# Antibody variants against a Clostridium rhodanese-related sulfurtransferase

Target sulfurtransferase: MLNIDILQDLYKKNKKCGLGTGIQIVTAEDGSWNVFIDLFNTDYEGKIFDPVDIHKSSNNWVRCFKENQIFKGFGGTENLEDILEIFNKWLNNREAQISKLAQQY

Starting antibody Fv: VH: QVQLVQSGAEVKKPGSSVKVSCKASGGTFSNVAIHWVRQAPGQGLEWIGRIQVSNGYTRYNQKFKGRATITADKSTSTAYMELSSLRSEDTAVYYCARVGRKRGKVSIYWGQGTLVTVSS VL: QIQLTQSPSSLSASVGDRVTITCSASSSVSSIYWYQQKPGKAPKAWIYYASKLQSGVPSRFSGSGSGTDYTLTISSLQPEDFATYYCQQVYSGKATFGGGTKVEIK

Co-folded model of the target and the binder:
Amino acid sequence: MLNIDILQDLYKKNKKCGLGTGIQIVTAEDGSWNVFIDLFNTDYEGKIFDPVDIHKSSNNWVRCFKENQIFKGFGGTENLEDILEIFNKWLNNREAQISKLAQQY
Amino acid sequence: QVQLVQSGAEVKKPGSSVKVSCKASGGTFSNVAIHWVRQAPGQGLEWIGRIQVSNGYTRYNQKFKGRATITADKSTSTAYMELSSLRSEDTAVYYCARVGRKRGKVSIYWGQGTLVTVSS
Amino acid sequence: QIQLTQSPSSLSASVGDRVTITCSASSSVSSIYWYQQKPGKAPKAWIYYASKLQSGVPSRFSGSGSGTDYTLTISSLQPEDFATYYCQQVYSGKATFGGGTKVEIK
Repeated sequence: MLNIDILQDLYKKNKKCGLGTGIQIVTAEDGSWNVFIDLFNTDYEGKIFDPVDIHKSSNNWVRCFKENQIFKGFGGTENLEDILEIFNKWLNNREAQISKLAQQY
Repeated sequence: QVQLVQSGAEVKKPGSSVKVSCKASGGTFSNVAIHWVRQAPGQGLEWIGRIQVSNGYTRYNQKFKGRATITADKSTSTAYMELSSLRSEDTAVYYCARVGRKRGKVSIYWGQGTLVTVSS
Repeated sequence: QIQLTQSPSSLSASVGDRVTITCSASSSVSSIYWYQQKPGKAPKAWIYYASKLQSGVPSRFSGSGSGTDYTLTISSLQPEDFATYYCQQVYSGKATFGGGTKVEIK
């Protein structure tokens, strides 16, 4: 299953579940990817996200955390898929695989 | 502003059911969660369950499994909690609470409470 | 399922005292809410996301903590602060309340 399919499934299953801003994937002026996924009033509210902060180069880095029930993923120009994979593994209770990804960076 | 008005006090016999209503006004109803919480005399707050109004999805405290039913009617902006097979230990004040967000801030409003007394 | 243990269950303090109430979770939670309840009244939302004050809450109140350990602090206790305070968490769409802390003014 592609990581983008998981986002689509989240939207389909949780549409109107109080997702105020829903899912946002945007570019910032510095060329970074910003991913915001609102989890307020969903079944994922309250689930702990251990922060991820990996930096290899100016174009190859990720920083992910959850704040105020919003998943927030940031990455370099090459890292959109990495952000989505981190979110997917967390969403599906595969946190150990996130740790392995961080070690491989 | 946002107000939650609950139905009046009820006296019930063991084995019967009660259905408490919670009418919301002064805000949106479709993008909030409605929680039900009870408080037995002299005791703390006990969560019963909640409903996501937009999609009707519910979650319940396992203690009330099979006895509590939470519903919402968007057309009347009213949530309901029905508790069946009543026992004397179900005597409590039953509250509804509306959980939403307004300009990024969590907003939580409580109804006035409904006393349900279960006695023979 | 996550249990919340509040401590102390009750306390007495003088006007002007600094009061601290704790809320310990049986496993890590990502947010804690606090409510104030006066006798005969419905609870009022007081603090959300562990540290953010609801509108109208006096600045003498503060919340802090993360993981399993959270506190509510009143920097200078006032007579109107007589109430019971409850912590609450939400996890997997389910909520849990702490047992409450009754604050009495000497």

The site on the target consists mostly of loops, around Lys15 to Leu19, Phe40 to Ile48, and Asn68 and Gln69. A helix contributes Lys13 and Asn14, and strands contribute Asp38 and Lys66.

All structures and binding effects here are computed, not measured. Antibody residues are marked VH or VL and numbered sequentially along each chain; unmarked residues are the target's. Each variant is built from, and compared with, the best design so far, called the reference.

## 1. VL Ser30

What follows from changing VL serine 30 to aspartate?

Predicted affinity rises, and this variant becomes the reference. Like serine, aspartate contacts Gly46 and Gln69, but it also packs against Ile48 and forms a salt bridge with Lys66. That charge pairing probably helps, as may a new hydrogen bond between neighbouring VL Ser31 and Glu45.

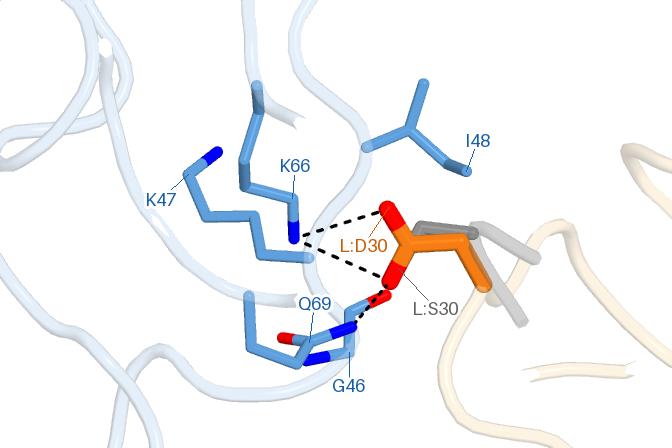
VL serine 30 to aspartate, with the old side chain gray, the new one orange, and target residues including Gly46, Lys66 and Gln69 blue. Dashes in these pictures mark polar contacts in a single prediction; the text follows the consensus of the predictions, so the two can differ.

## 2. VL Asp30 and Val90

What happens on changing VL aspartate 30 to serine and VL valine 90 to threonine?

The pair is predicted to weaken binding. Serine hydrogen-bonds to the backbone of Glu45 and Gly46 but gives up Ile48, Lys66 and Gln69. Threonine rests against Glu45 as valine does, so losing the aspartate is the likelier cause.

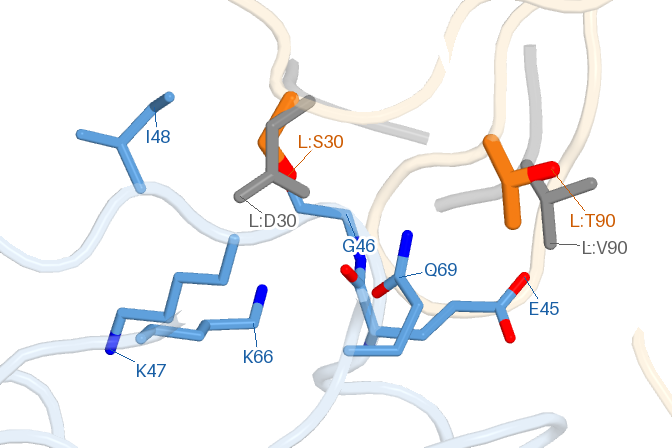
VL aspartate 30 to serine and valine 90 to threonine, with Glu45, Gly46 and Lys66.

## 3. VH Ser54 and Arg59

How do VH serine 54 to glycine and VH arginine 59 to asparagine fare?

Predicted affinity holds about level, and the reference stays. VH position 54 only grazes the target either way. Asparagine drops the arginine's salt bridge to Asp43, perhaps tolerably because VH Arg50 still pairs with that carboxylate.

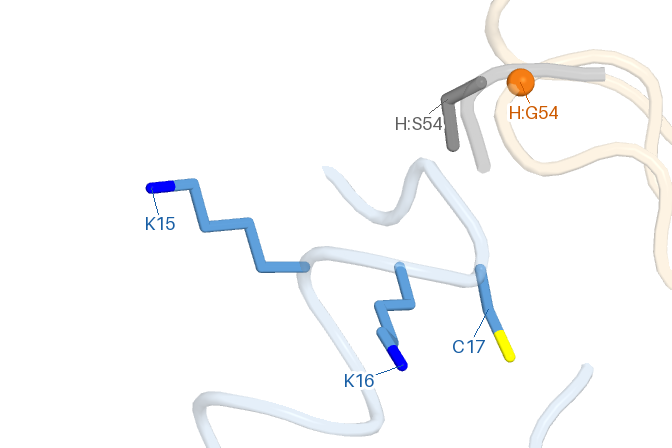
VH serine 54 to glycine, with Lys15, Lys16 and Cys17.

## 4. VH Ser54 and VL Asp30

What about VH serine 54 to tyrosine with VL aspartate 30 to serine?

Predicted affinity falls. The larger tyrosine reaches Lys15 and packs against it, while the VL serine loses the Lys66 salt bridge and the Ile48 contact. The added packing apparently cannot make up for those losses.

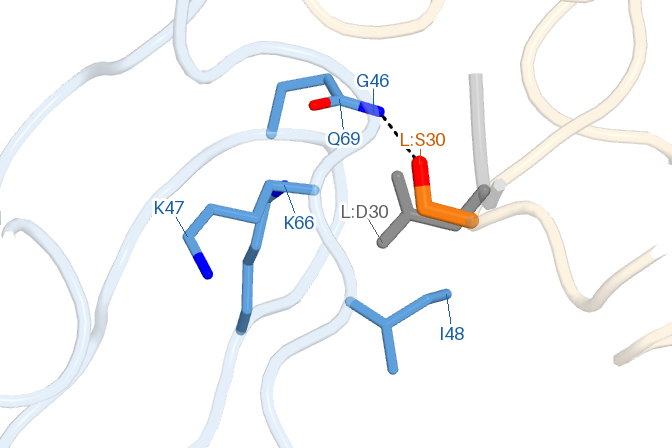
VL aspartate 30 to serine, with Gly46, Ile48 and Lys66.

## 5. VL Asp30 and Ser31

What comes of VL aspartate 30 to histidine plus VL serine 31 to lysine?

Together they are predicted to be harmless, but are not kept. The antibody shifts, and histidine lies against Lys47 without the aspartate's bridge to Lys66. Lysine replaces serine's hydrogen bond to Glu45 with a salt bridge and also reaches the Thr42 backbone, which may compensate.

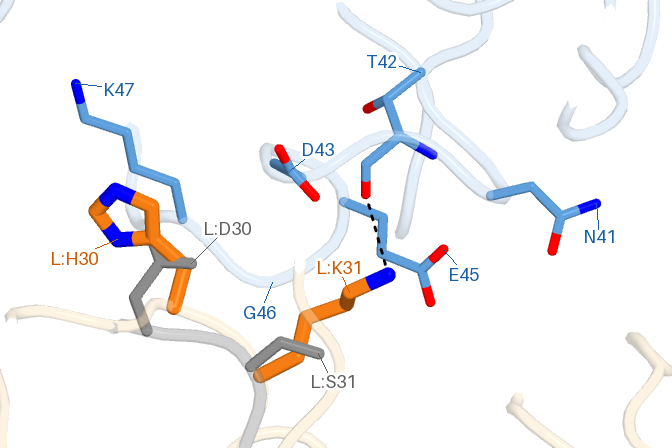
VL aspartate 30 to histidine and serine 31 to lysine, with Thr42, Glu45 and Lys47, the old binder overlaid on the new pose.

## 6. VH Arg101

How does VH arginine 101 to asparagine affect the design?

The edit is predicted to be harmful. Arginine forms a salt bridge with Asp38, packs against Phe40 and hydrogen-bonds to the Asn68 backbone. The short, neutral asparagine offers only packing, against Leu19 and Phe40, which suggests that reach and positive charge matter here.

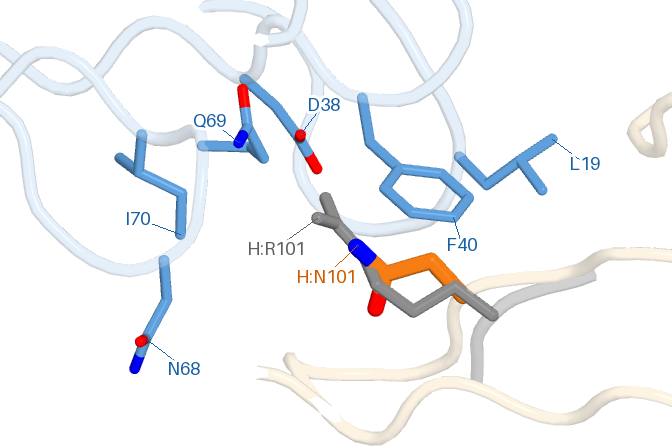
VH arginine 101 to asparagine, with Leu19, Asp38 and Phe40.

## 7. VH Gln52 and VL Asp30

Where does VH glutamine 52 to tryptophan lead alongside VL aspartate 30 to serine?

Predicted affinity falls sharply. The antibody cannot be placed reliably, so no new contacts explain the result. The serine edit accompanies smaller drops elsewhere, hinting that bulky tryptophan fits poorly where glutamine hydrogen-bonds to the Asn41 backbone.

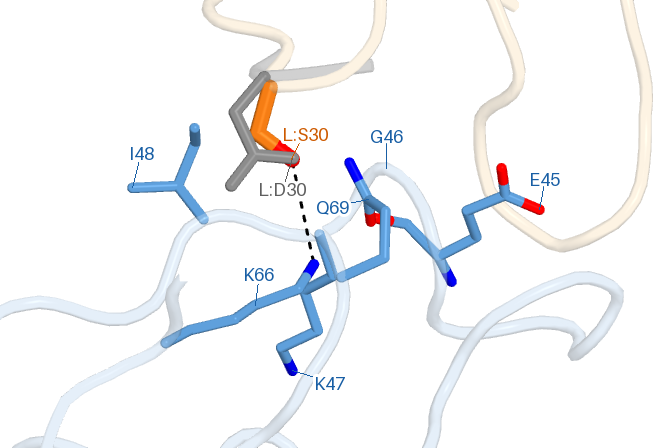
VL aspartate 30 to serine, with Glu45, Gly46 and Lys66.

## 8. VH Arg101 and VL Lys52

What is the effect of VH arginine 101 to lysine with VL lysine 52 to asparagine?

They are predicted to strengthen binding, and both enter the reference. The VH lysine, still long and positive, keeps the Asp38 salt bridge and Phe40 packing, though not the bond to the Asn68 backbone. The VL asparagine hydrogen-bonds to Asn68, which its predecessor only brushes. Either edit, or both, could account for the gain.

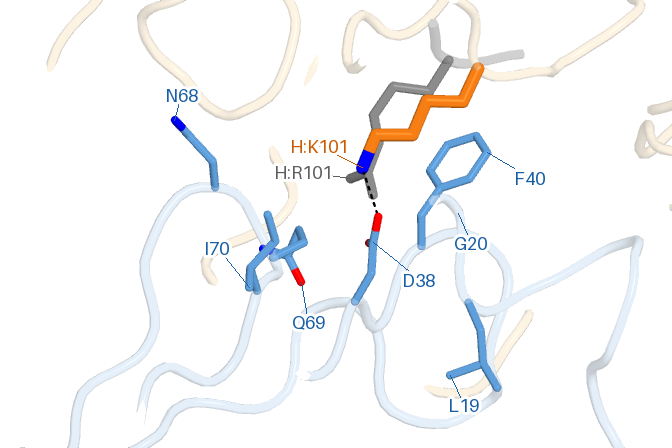
VH arginine 101 to lysine, with Asp38, Phe40 and Asn68.

## 9. VH Val32 and VL Tyr49

How does the design take VH valine 32 to isoleucine and VL tyrosine 49 to arginine?

Binding is predicted to weaken greatly, and the modelled arrangement is too uncertain to read. In the reference, valine scarcely meets Cys17, whereas tyrosine packs against Asn68 and Gln69. Swapping that flat ring for a flexible, charged side chain is a plausible but unproven cause.

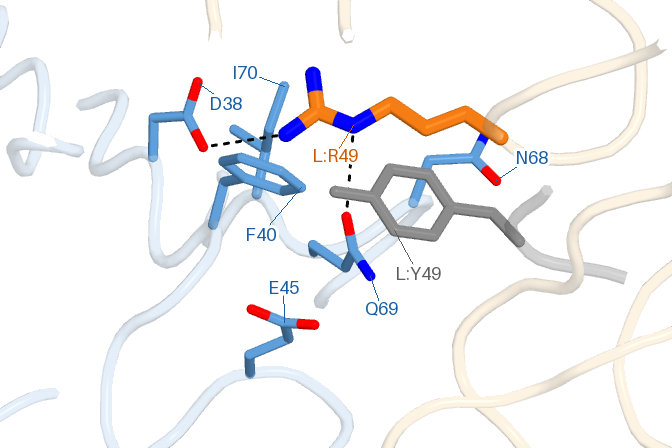
VL tyrosine 49 to arginine, with Phe40, Asn68 and Gln69.

## 10. VL Tyr91

What does VL tyrosine 91 to aspartate do?

Predicted affinity falls. Tyrosine covers Gly46 and Lys47, which the small aspartate hardly reaches. A broad ring probably suits the exposed backbone at a glycine, and a negative charge near Glu45 may add to the cost.

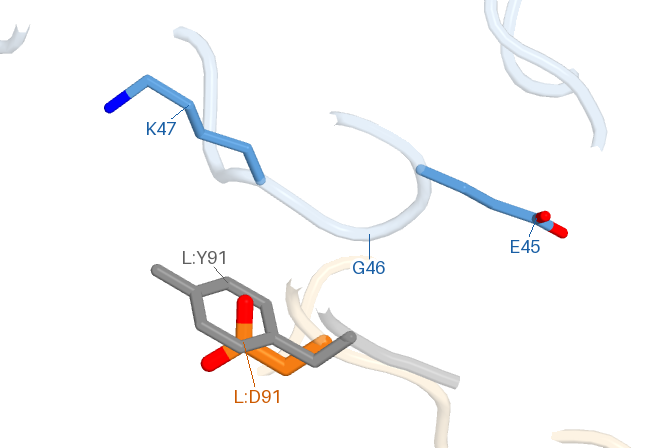
VL tyrosine 91 to aspartate, with Glu45, Gly46 and Lys47.

## 11. VH Val99 and VL Ser92

What results from VH valine 99 to alanine with VL serine 92 to glycine?

The pair is predicted to be helpful, and both edits are carried forward. Alanine trades valine's Phe40 packing for a hydrogen bond from its own backbone to Asn41. Glycine bonds backbone to backbone with Asp43, which serine only skims. Smaller side chains may let these loops approach more closely, though neither edit is tested alone.

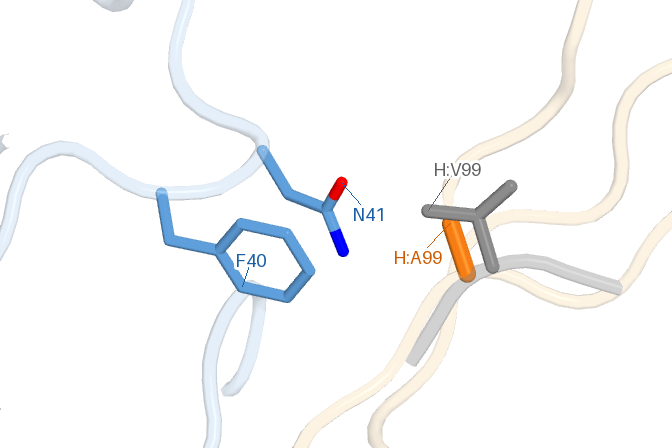
VH valine 99 to alanine, with Phe40 and Asn41.

## 12. VH Tyr57

How does VH tyrosine 57 to lysine compare?

Predicted affinity is essentially unchanged, so tyrosine stays. Its packing against Lys13 gives way to a salt bridge with Asp43. This seems an even trade, perhaps because VH Arg50 and VH Arg59 already serve that charge.

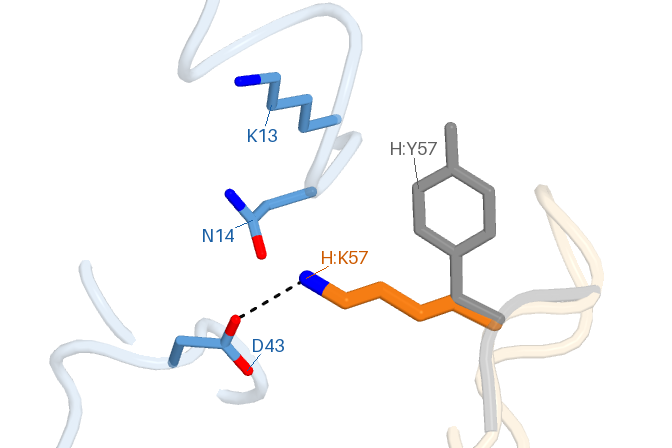
VH tyrosine 57 to lysine, with Lys13, Asn14 and Asp43.

## 13. VH Tyr57 and VL Ser31

What about VH tyrosine 57 to phenylalanine together with VL serine 31 to threonine?

Predicted affinity falls steeply. Phenylalanine preserves the Lys13 packing. Threonine, however, loses serine's hydrogen bond to Glu45 and its packing against Glu45 and Gln69, suggesting that a branched side chain fits poorly there.

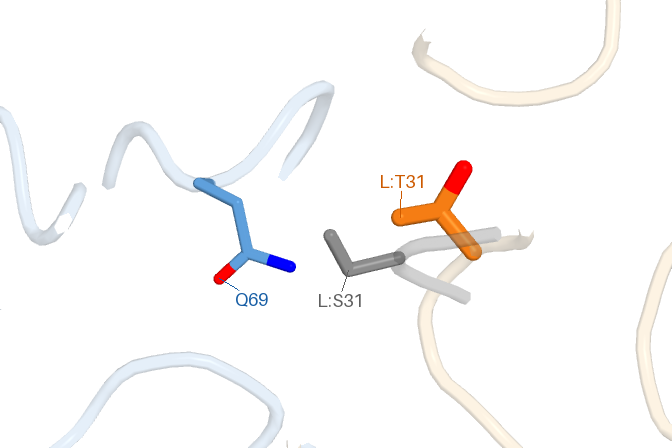
VL serine 31 to threonine, with Gln69, the old binder overlaid on the new pose.

## 14. VH Ala33 and Tyr57

And if VH alanine 33 to valine accompanies VH tyrosine 57 to phenylalanine?

This combination is predicted to be harmless, and the reference stands. Valine packs against Asn41, which alanine barely reaches, and phenylalanine again rests on Lys13. Tolerance of phenylalanine here points further toward the VL threonine as the problem in variant 13.

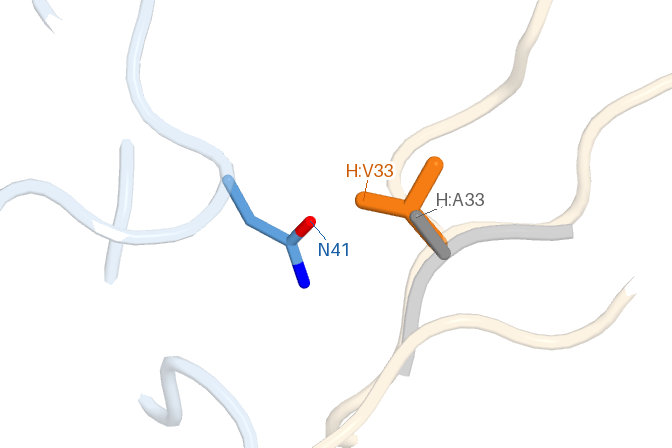
VH alanine 33 to valine, with Asn41.

## 15. VH Ala33 and Gly100

How do VH alanine 33 to tyrosine and VH glycine 100 to phenylalanine perform?

They are predicted to be very harmful. Where the small residues make little contact, tyrosine engages Asn41 and phenylalanine meets Leu19. Yet VH Gln52 and VH Ala99 lose their hydrogen bonds to Asn41, and VH Asn31 leaves Leu19. The rings may displace better contacts than they supply.

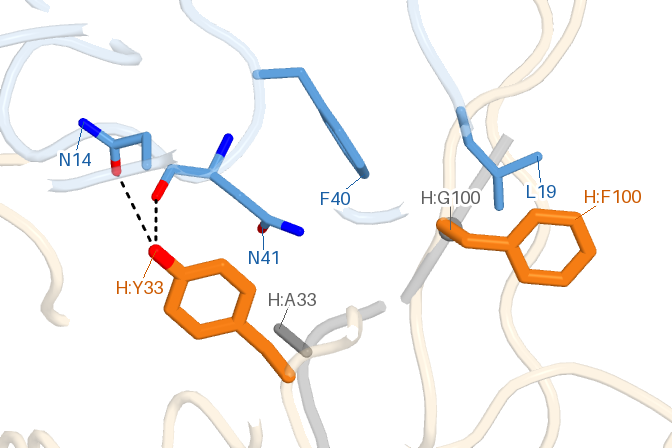
VH alanine 33 to tyrosine and glycine 100 to phenylalanine, with Leu19, Phe40 and Asn41.

## 16. VH Asn55 and Arg59

What follows from VH asparagine 55 to tyrosine and VH arginine 59 to tyrosine?

The edits are predicted to weaken binding. VH Tyr55 packs against Lys16 in place of a hydrogen bond to the Lys13 backbone. VH Tyr59 offers Asp43 only a hydrogen bond, and VH Arg50 loses its salt bridge too. Leaving Asp43 without a charged partner may explain the contrast with variant 3.

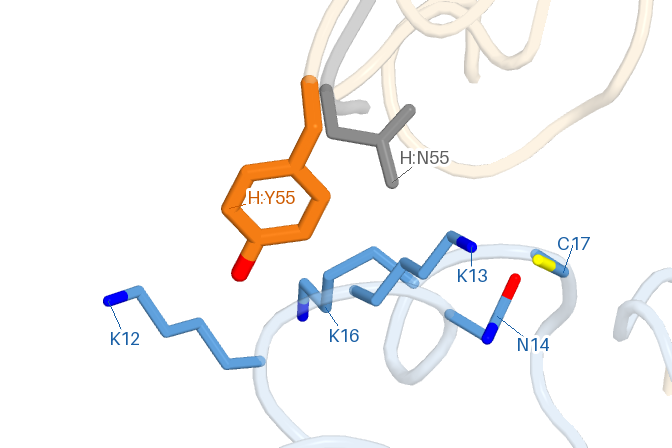
VH asparagine 55 to tyrosine, with Lys13, Asn14 and Lys16.

## The resulting design

Variant 11 is the best overall, with predicted binding far better than the start's and a moderately confident modelled interface. It carries VH Ala99, VH Lys101, VL Asp30, VL Asn52 and VL Gly92.

Its sequence: VH: QVQLVQSGAEVKKPGSSVKVSCKASGGTFSNVAIHWVRQAPGQGLEWIGRIQVSNGYTRYNQKFKGRATITADKSTSTAYMELSSLRSEDTAVYYCARAGKKRGKVSIYWGQGTLVTVSS VL: QIQLTQSPSSLSASVGDRVTITCSASSSVDSIYWYQQKPGKAPKAWIYYASNLQSGVPSRFSGSGSGTDYTLTISSLQPEDFATYYCQQVYGGKATFGGGTKVEIK

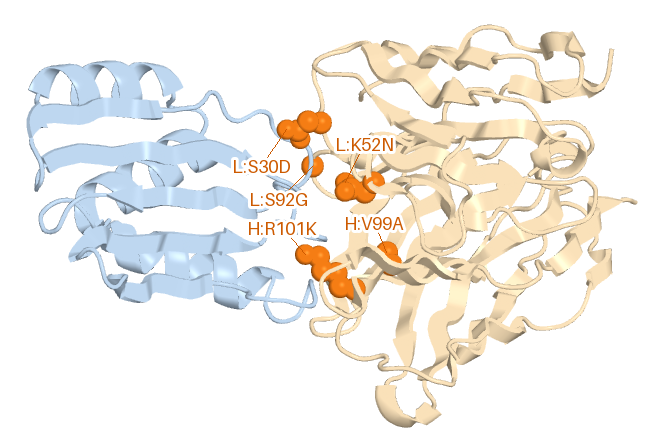
The whole complex, with the target pale blue, the binder pale orange and side chains that differ from the start as orange spheres.

## What this target wants from a binder

The predictions favor matched charges: aspartate at VL 30 for Lys66, a long positive side chain at VH 101 for Asp38, and a positive partner such as VH Arg50 for Asp43. They favor keeping tyrosine at VL 91 over Gly46 and Lys47, and probably at VL 49 against Asn68 and Gln69.

Paired edits suggest small residues at VH 99 and VL 92 for backbone hydrogen bonds, along with polar side chains: VH Gln52 for Asn41, VL Ser31 for Glu45 and VL Asn52 for Asn68. VH 57 is more permissive.

The predictions argue against serine at VL 30, aspartate at VL 91, asparagine at VH 101, and aromatic pairs at VH 33 and 100 or VH 55 and 59. Tryptophan at VH 52, arginine at VL 49 and threonine at VL 31 also look best avoided, though none is tested alone.